Redesigning an antibody Fv against a bacterial HNH nuclease domain-containing protein

Target sequence: MSKAYVSAALKRLVCNRADFACEYCLMPEISVFVPHEIDHIIAEKHGGQTNENNLALACTICNKYKGSDLASIDPMNGEIVRLYHPRRDRWREHFKLEKGEIIPLTSIARVTVKLLQINRPERVEERRLLSQANILDIP

Starting Fv, numbered sequentially along each chain: VH: EVQLQQSGAELARPGASVKLSCKASGYDFTAYDMQWVKQRPGQGLEWIGAILILLNTKRYIQNFKGKATLTADKSSSTAYMQLSSLASEDSAVYYCARIWWGRASDKEDYWGQGTSVTVSS VL: DIVMTQSPASLSMAIGEKVTIRCITSTDIDDGLNWYQQKPGEPPKLLISEASKLKPGVPSRFSSSGYGTDFVFTIENMLSEDVADYYCLQIVKLPLTFGGGTKLEIK

In silico complex, binder last:
């Protein structure tokens, strides 16, 4: 997503605190062939800074669909709602994992799951297998 | 304690196929990828491809697409590589390996002893 | 694919001399480079990981440094047991790519 300079020390911090998993969809980096990316949670085009409080680890799929977006339309009520923020929100307050499906519990989670296409059938199936193998951790 | 035990040497004719095996022990076979590397006599190392065992996801370098087919049997902790349409350039030693790569790795390398494949007319 | 340019392709050194092998990458790989030693009939053995971290049991005469695209591997005080082929490997993205190798011999 963003191509701004991120120091090696900052990359290491972001990866380590995420335990090398996508902070949106939980996918572990060891379980994919394409390395996860350092995501500016608030995109630089919107004034987001390059520091530990605005960076997250994201899989390439989540990062691709999120792009530079800050919000989307809640499918339940049509309202504009901001996306989940890995540094300021708690994953367990917004999402629940059931047999590979990431079930949104809030409007923020609904827009995030929809925009990032977190529950496409193949992604759900992958997380189901990882969960059965006890490789999928919930933050 | 981790071991990757490869099958024995293969002698084959041009146009044939061979299936090499790599039996893993001492770790959770399904939690990691398995990689394959080719080395022709007197030459360097060439990465062939990898399989993510649990998800059955495969990646090949372009030159080996159609030549190599990677599979695995989770119940026997055994990875396989089939080489098809053998030609003289396929004569080489083939290694299975769990090569450290990426920043999420457990920072350990494990290599099989290698399997020699000789293609002769 | 990340291209690895390793030099020299071969090297003859006397016992006690310093060995230097270089590896240049086509793109910035931070410290994501490993060094391997391979003796005849054996699989490669990992000596140094992440550009500079010596694996346990590897003698301290082996070292390496580098960051980004330019990496150097060094053996201080070569011994006869160091005769082998040496390879760099980038470990940041698939396909994994090896350097062309360096054959190290005693002069």
């Amino acid at each position: 997503m963003s191509k701004a300079y991120v120091s090696a020390a900052l990359k290491r911090l972001v990866c380590n605190r995420a335990d090398f998993a996508c902070e949106y969809c939980l996918m572990p980096e060891i379980s994919v062939f394409v390395p996860h990316e350092i995501d500016h949670i608030i995109a630089e085009k919107h004034g987001g800074q390059t520091n530990e409080n605005n960076l997250a680890l994201a899989c390439t799929i989540c990062n691709k669909y999120k792009g530079s977006d800050l919000a989307s339309i809640d499918p339940m009520n049509g309202e504009i709602v901001r996306l989940y923020h890995p540094r300021r929100d708690r994953w367990r307050e917004h999402f629940k994992l059931e047999k590979g499906e990431i079930i949104p519990l809030t409007s923020i989670a609904r827009v995030t799951v929809k925009l990032l296409q977190i529950n496409r059938p193949e992604r759900v199936e992958e997380r189901r297998l990882l969960s059965q193998a006890n490789i999928l951790d919930i933050p | 304690e981790v071991q990757l035990q490869q099958s024995g040497a293969e002698l084959a004719r041009p146009g044939a196929s061979v299936k090499l095996s790599c039996k893993a022990s001492g770790y959770d076979f399904t939690a990691y990828d398995m990689q394959w590397v080719k080395q022709r006599p007197g030459q360097g190392l060439e990465w062939i491809g990898a399989i993510l065992i649990l998800l059955n996801t495969k990646r090949y370098i372009q030159n080996f697409k159609g030549k190599a087919t990677l599979t695995a049997d989770k119940s026997s902790s055994t990875a396989y590589m089939q080489l098809s349409s053998l030609a003289s350039e396929d004569s080489a030693v083939y290694y299975c390996a769990r090569i450290w790569w990426g920043r999420a790795s457990d920072k350990e390398d494990y290599w099989g002893q290698g399997t020699s494949v000789t293609v002769s007319s | 694919d990340i291209v690895m340019t390793q030099s020299p392709a071969s090297l003859s050194m006397a016992i006690g001399e310093k060995v230097t092998i270089r590896c240049i990458t086509s793109t910035d790989i931070d410290d994501g480079l490993n060094w391997y030693q391979q003796k005849p009939g054996e699989p490669p053995k990992l000596l140094i990981s992440e550009a500079s971290k010596l694996k346990p049991g590897v003698p301290s005469r082996f070292s390496s440094s580098g960051y980004g695209t330019d990496f150097v591997f060094t053996i201080e005080n070569m011994l006869s047991e160091d005769v082998a082929d040496y390879y760099c490997l980038q470990i940041v993205k698939l396909p994994l790519t090896f350097g062309g190798g360096t054959k190290l011999e005693i002069k």

The site centred on a largely hydrophobic target loop, E29 to H36, whose F33 sat among heavy-chain A50, L52, T57, R59 and W101 and light-chain L94. On one flank, CDR-H2 met the target helix carrying E126, L129 and L130. On the other, CDR-H3 reached target C15 and F20, and CDR-L1 reached target K11. None of these antibodies was made or assayed, so all structures and outcomes are predictions.

1. Heavy-chain A31G, W101F and R103P, together with light-chain L94G, gave a large predicted loss against the starting Fv. In CDR-H3, R103 had formed a salt bridge with target E29 and a hydrogen bond to the H36 backbone, neither of which a proline side chain can supply. W101 and CDR-L3's L94 had both contacted target F33, whereas A31 in CDR-H1 had no stable partner. The variant could not be placed reliably, leaving the responsible mutation unclear.

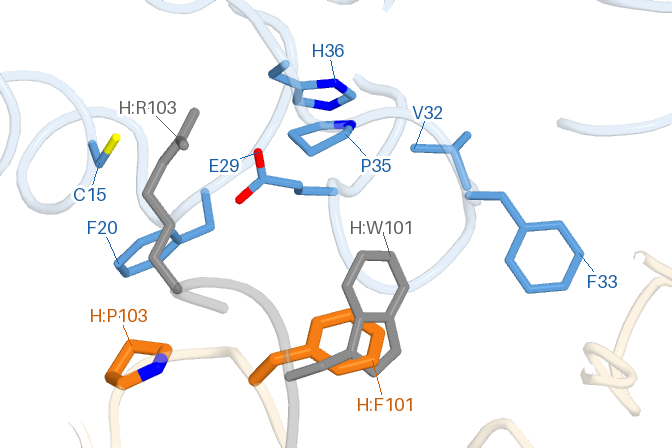
Heavy-chain R103P and W101F overlaid on the earlier pose near target E29, F33 and H36, with old side chains gray, new ones orange and target residues blue. Only one of the repeated predictions is pictured each time, with dashes for its possible hydrogen bonds; the text goes by what most predictions agree on, which may be fewer bonds.

2. The pair heavy-chain R59V and A104D was predicted to weaken binding greatly, so the starting Fv remained the incumbent. Valine kept CDR-H2's contact with target F33, while position 104 in CDR-H3 moved from target F20 to I30. Light-chain K53 also came close to the like-charged target R12. A carboxylate among hydrophobic side chains may have been costly, although A104D was not tried alone.

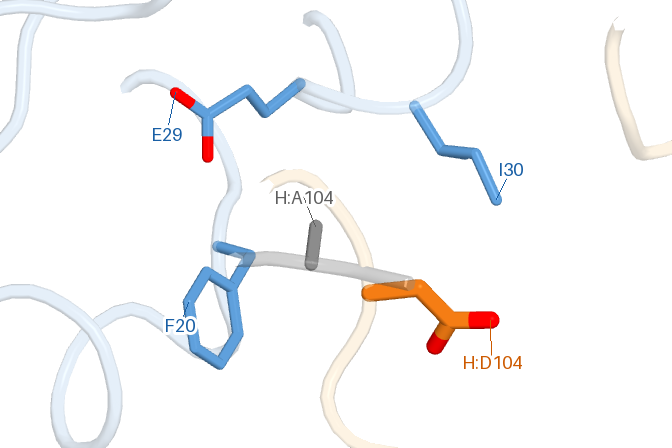
Heavy-chain A104D beside target F20, E29 and I30.

3. A variant with heavy-chain I51Q, L54S, W101E and R103T heavily underperformed in silico and was dropped. In CDR-H2, I51 had only grazed target F33, but L54 had rested on target L130 and A133. No dependable pose emerged. Plausibly, polar replacements for L54 and W101 suited their hydrophobic partners poorly, and threonine lacked R103's reach.

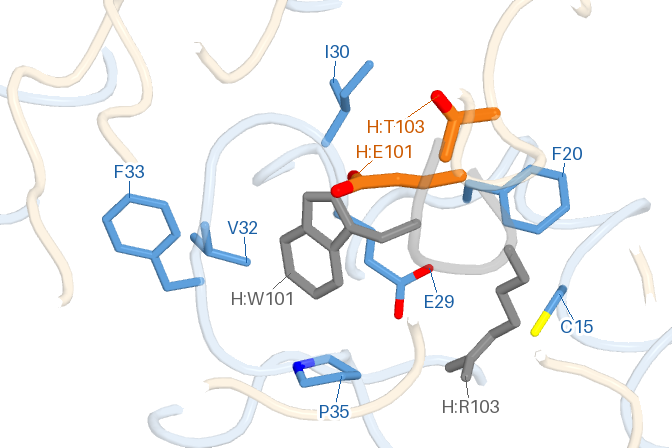
Heavy-chain R103T and W101E overlaid on the earlier pose near target C15, E29 and F33.

4. Heavy-chain W101V alone had a positive predicted effect and produced a new incumbent. Tryptophan had leaned on target F33, whereas valine met V34 and P35, suggesting that a compact hydrophobic residue let CDR-H3 fit this loop better. Heavy-chain L55 added target L130, and light-chain D31 formed a salt bridge with target K11. The gain came even though heavy-chain R103 lost its bonds to target E29 and H36 and approached the positive K11.

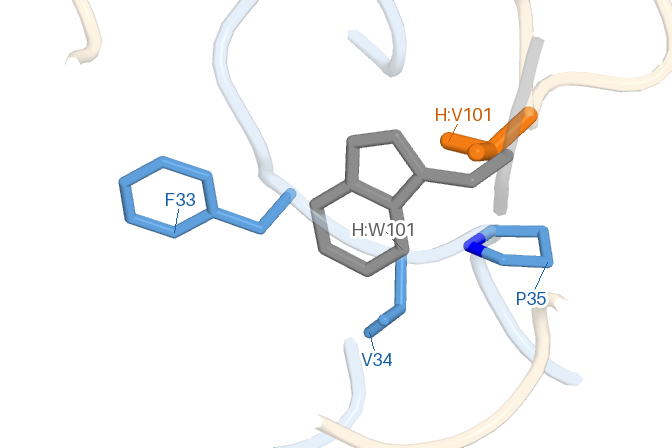
Heavy-chain W101V near target F33, V34 and P35, with the old binder overlaid on the new pose.

5. With heavy-chain Y32F, I51R, L52A and G102Y, the Fv was far less likely to bind, by the model, and the incumbent stayed. Y32 in CDR-H1 had contacted target I30, and L52 in CDR-H2 had spanned target S31, V32 and F33. I51 and CDR-H3's G102 had only brushed that loop. Alanine may have removed useful packing, or the larger residues may have caused crowding, but there was no trustworthy pose to tell.

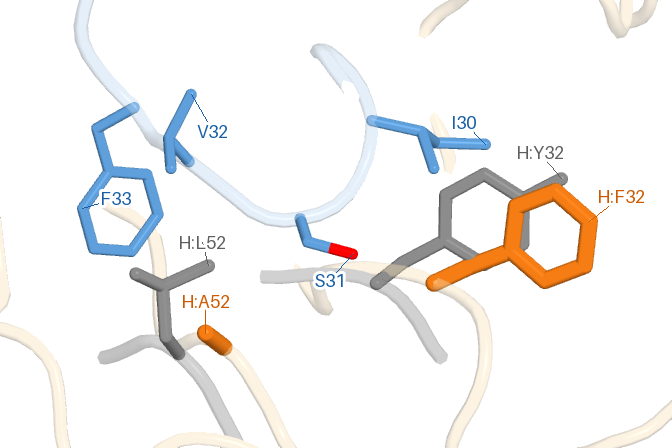
Heavy-chain L52A and Y32F with target I30, S31, V32 and F33.

6. Heavy-chain L55F and D106R were predicted to strengthen binding, and both were carried forward. In CDR-H2, phenylalanine kept leucine's contacts with target E126, L129 and L130 and added S31, bridging helix and loop. Heavy-chain D33 picked up target F33, L54 reached target L129, and R103 regained its hydrogen bond to target H36. Position 106 in CDR-H3 had no stable contact either way, so the larger ring was the likelier cause, though it was not isolated.

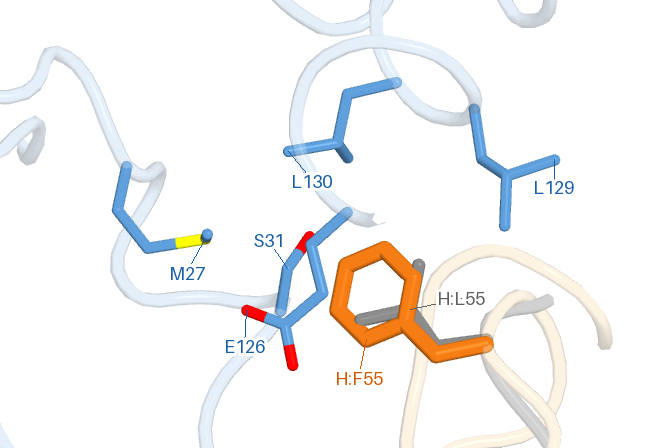
Heavy-chain L55F among target S31, E126, L129 and L130.

7. For heavy-chain I51Q with F55H, the predicted effect was strongly negative, and neither was kept. The complex could not be modelled with confidence. Histidine is smaller and more polar than phenylalanine and may have matched target L129 and L130 poorly. Since I51 scarcely met the target, any harm from glutamine might have come through the shape of CDR-H2.

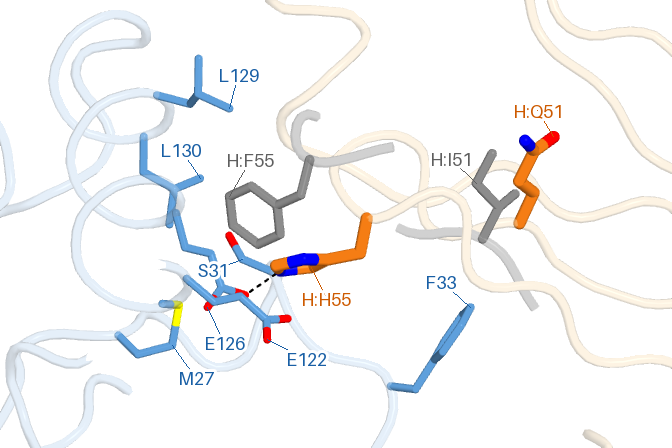
Heavy-chain F55H and I51Q with target S31, F33, L129 and L130.

8. Combining heavy-chain A31K with light-chain G32Y, L33V and S52D brought a predicted gain, and this variant became the incumbent. In CDR-H1, the long lysine side chain lay against target I135, which alanine had only skimmed. In CDR-L1, tyrosine reached target P35, where glycine had offered nothing, and aromatic rings often pack well against proline. Light-chain I91 gave up target P35, while light-chain D30 paired with target K11. Light-chain positions 33 and 52 had no lasting target contacts, and no single mutation could be credited.

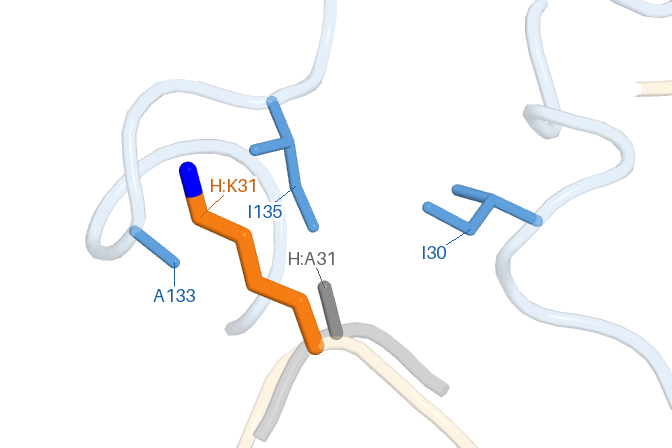
Heavy-chain A31K near target I30, A133 and I135.

9. Light-chain V92N left predicted binding essentially unchanged and was not adopted. This CDR-L3 position went from grazing target V34 and P35 to grazing V34 alone, as might be expected of a peripheral site. A new hydrogen bond from light-chain Y32 to the target H36 backbone brought no evident net benefit.

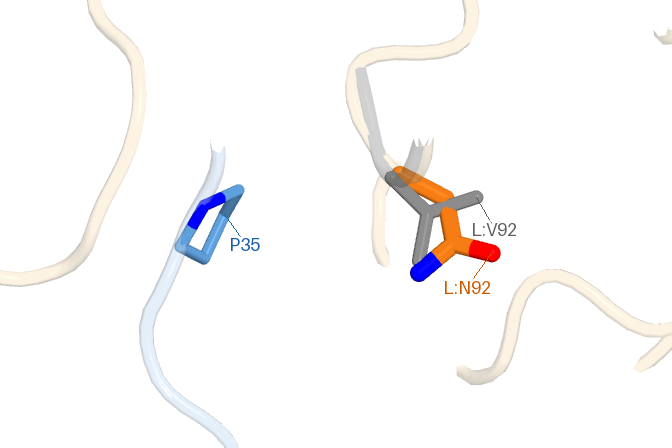
Light-chain V92N beside target P35.

10. Heavy-chain L52I plus light-chain L96Y performed about level with the incumbent in silico and did not replace it. Isoleucine held target V32 and F33 but lost S31. In CDR-L3, tyrosine hydrogen-bonded to the target F33 backbone, where leucine had had no stable contact. Such a bond may merely repay the cost of displacing water.

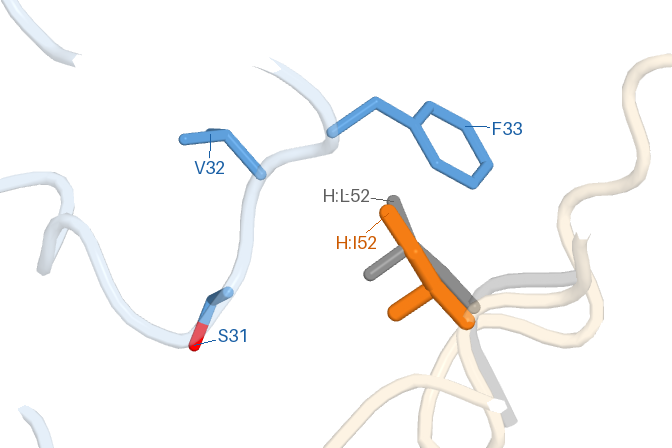
Heavy-chain L52I against target S31, V32 and F33.

11. Heavy-chain L54A, F55V, V101I and R103D together caused a large predicted loss and were discarded. Alanine barely reached target L129 and L130, valine at 55 lost target S31, and aspartate left target K11 and C15 despite a charge complementary to K11. Heavy-chain K31 and T57 lost their packing, and light-chain D30 its salt bridge. Fuller contact of I101 with target F33, V34 and P35, and a hydrogen bond from T57 to target E126, apparently could not compensate.

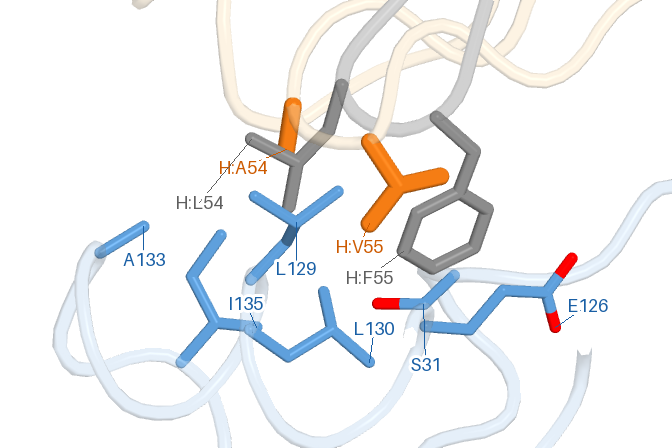
Heavy-chain F55V and L54A facing target S31, E126, L129 and L130.

12. On its own, heavy-chain L52I had a neutral predicted effect, so leucine stayed. Isoleucine again retained target V32 and F33 while losing S31, and heavy-chain F55 picked up target M27. The two hydrophobic partners seemed to matter more here than the side chain's branching.

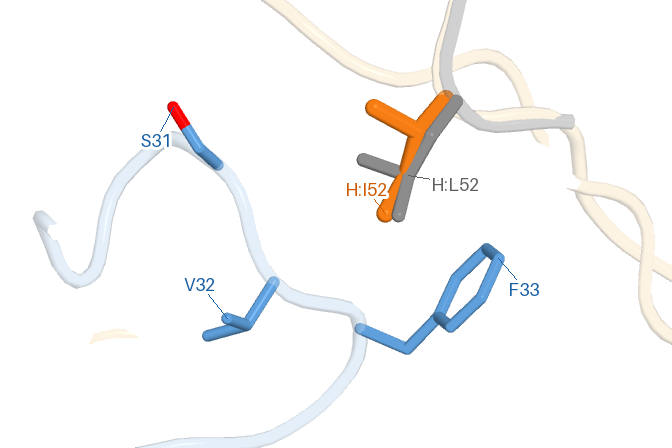
Heavy-chain L52I with target loop residues S31, V32 and F33.

13. The variant carrying heavy-chain Y32Q, R103Y and K107M and light-chain V92F underperformed in silico and was set aside. In CDR-H3, tyrosine removed the like-charge pairing with target K11 and lay along A8, K11, R12 and C15, while methionine settled on target I30. Light-chain E50 and D52 formed salt bridges with target R12, and the other two mutated positions remained marginal. These seemingly favourable contacts did not explain the loss.

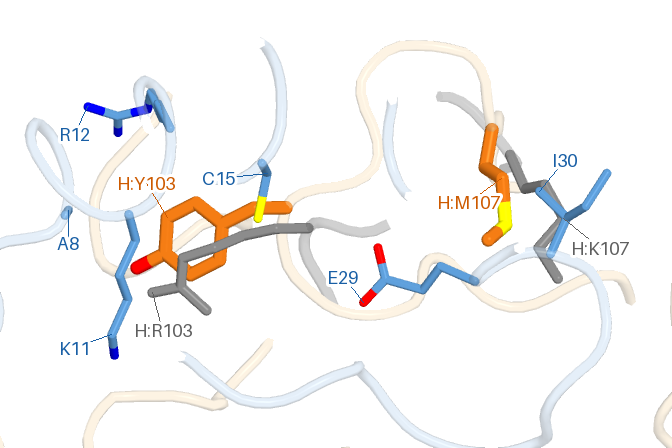
Heavy-chain R103Y and K107M near target K11, R12, C15 and I30.

14. Heavy-chain L52E made the Fv less likely to bind, by the model, and was rejected. Glutamate kept target S31 and F33 but lost V32, which both leucine and isoleucine had held. A charge was probably unwelcome against this hydrophobic stretch. New contacts from heavy-chain F55 to target M27 and from light-chain E50 to target R12 did not offset the change.

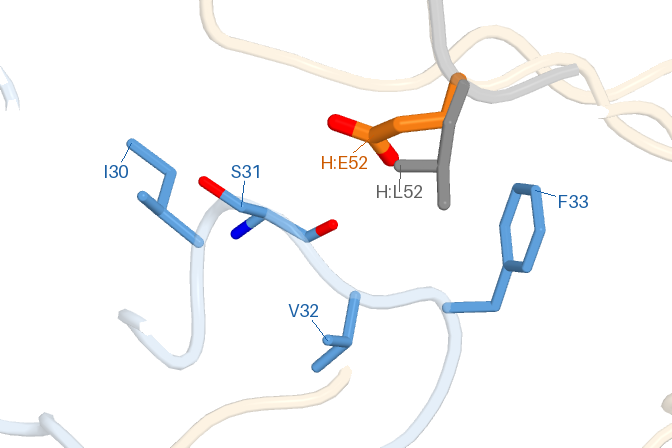
Heavy-chain L52E beside target I30, S31, V32 and F33.

The best design was variant 8, a large predicted gain over the start. It carried heavy-chain A31K, L55F, W101V and D106R, and light-chain G32Y, L33V and S52D.

Final sequence: VH: EVQLQQSGAELARPGASVKLSCKASGYDFTKYDMQWVKQRPGQGLEWIGAILILFNTKRYIQNFKGKATLTADKSSSTAYMQLSSLASEDSAVYYCARIWVGRASRKEDYWGQGTSVTVSS VL: DIVMTQSPASLSMAIGEKVTIRCITSTDIDDYVNWYQQKPGEPPKLLISEADKLKPGVPSRFSSSGYGTDFVFTIENMLSEDVADYYCLQIVKLPLTFGGGTKLEIK

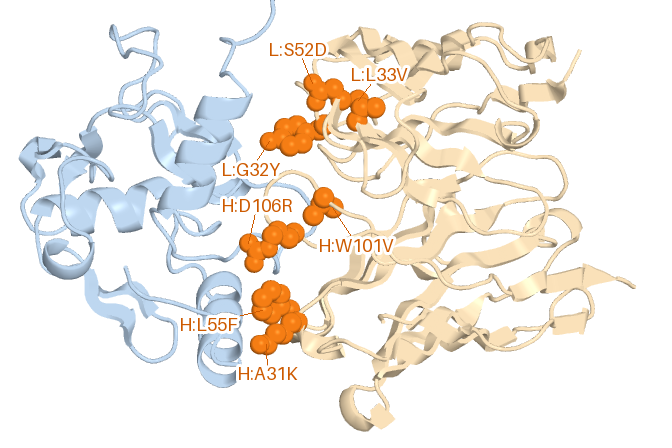
The whole final complex, with the target pale blue, the binder pale orange and side chains that differ from the start as orange spheres.

Overall, the predictions favoured a binder that enclosed target F33, here with heavy-chain D33, A50, L52, T57 and R59 and light-chain L94. Single mutations gave the clearest heavy-chain preferences: leucine or isoleucine over glutamate at 52, and valine over tryptophan at 101. Combined mutations pointed to sizeable hydrophobic residues at heavy-chain 54 and 55 against target L129 and L130, a long side chain at heavy-chain 31 for target I135, and an aromatic at light-chain 32 for target P35. Acidic light-chain D30 and D31 complemented target K11.

The predictions also favoured keeping heavy-chain I51, R103 and A104, since every variant that altered them lost ground, though always alongside other mutations. They argued against shrinking CDR-H2's hydrophobic residues, against making them polar, and against assuming that an extra hydrogen bond or salt bridge would help.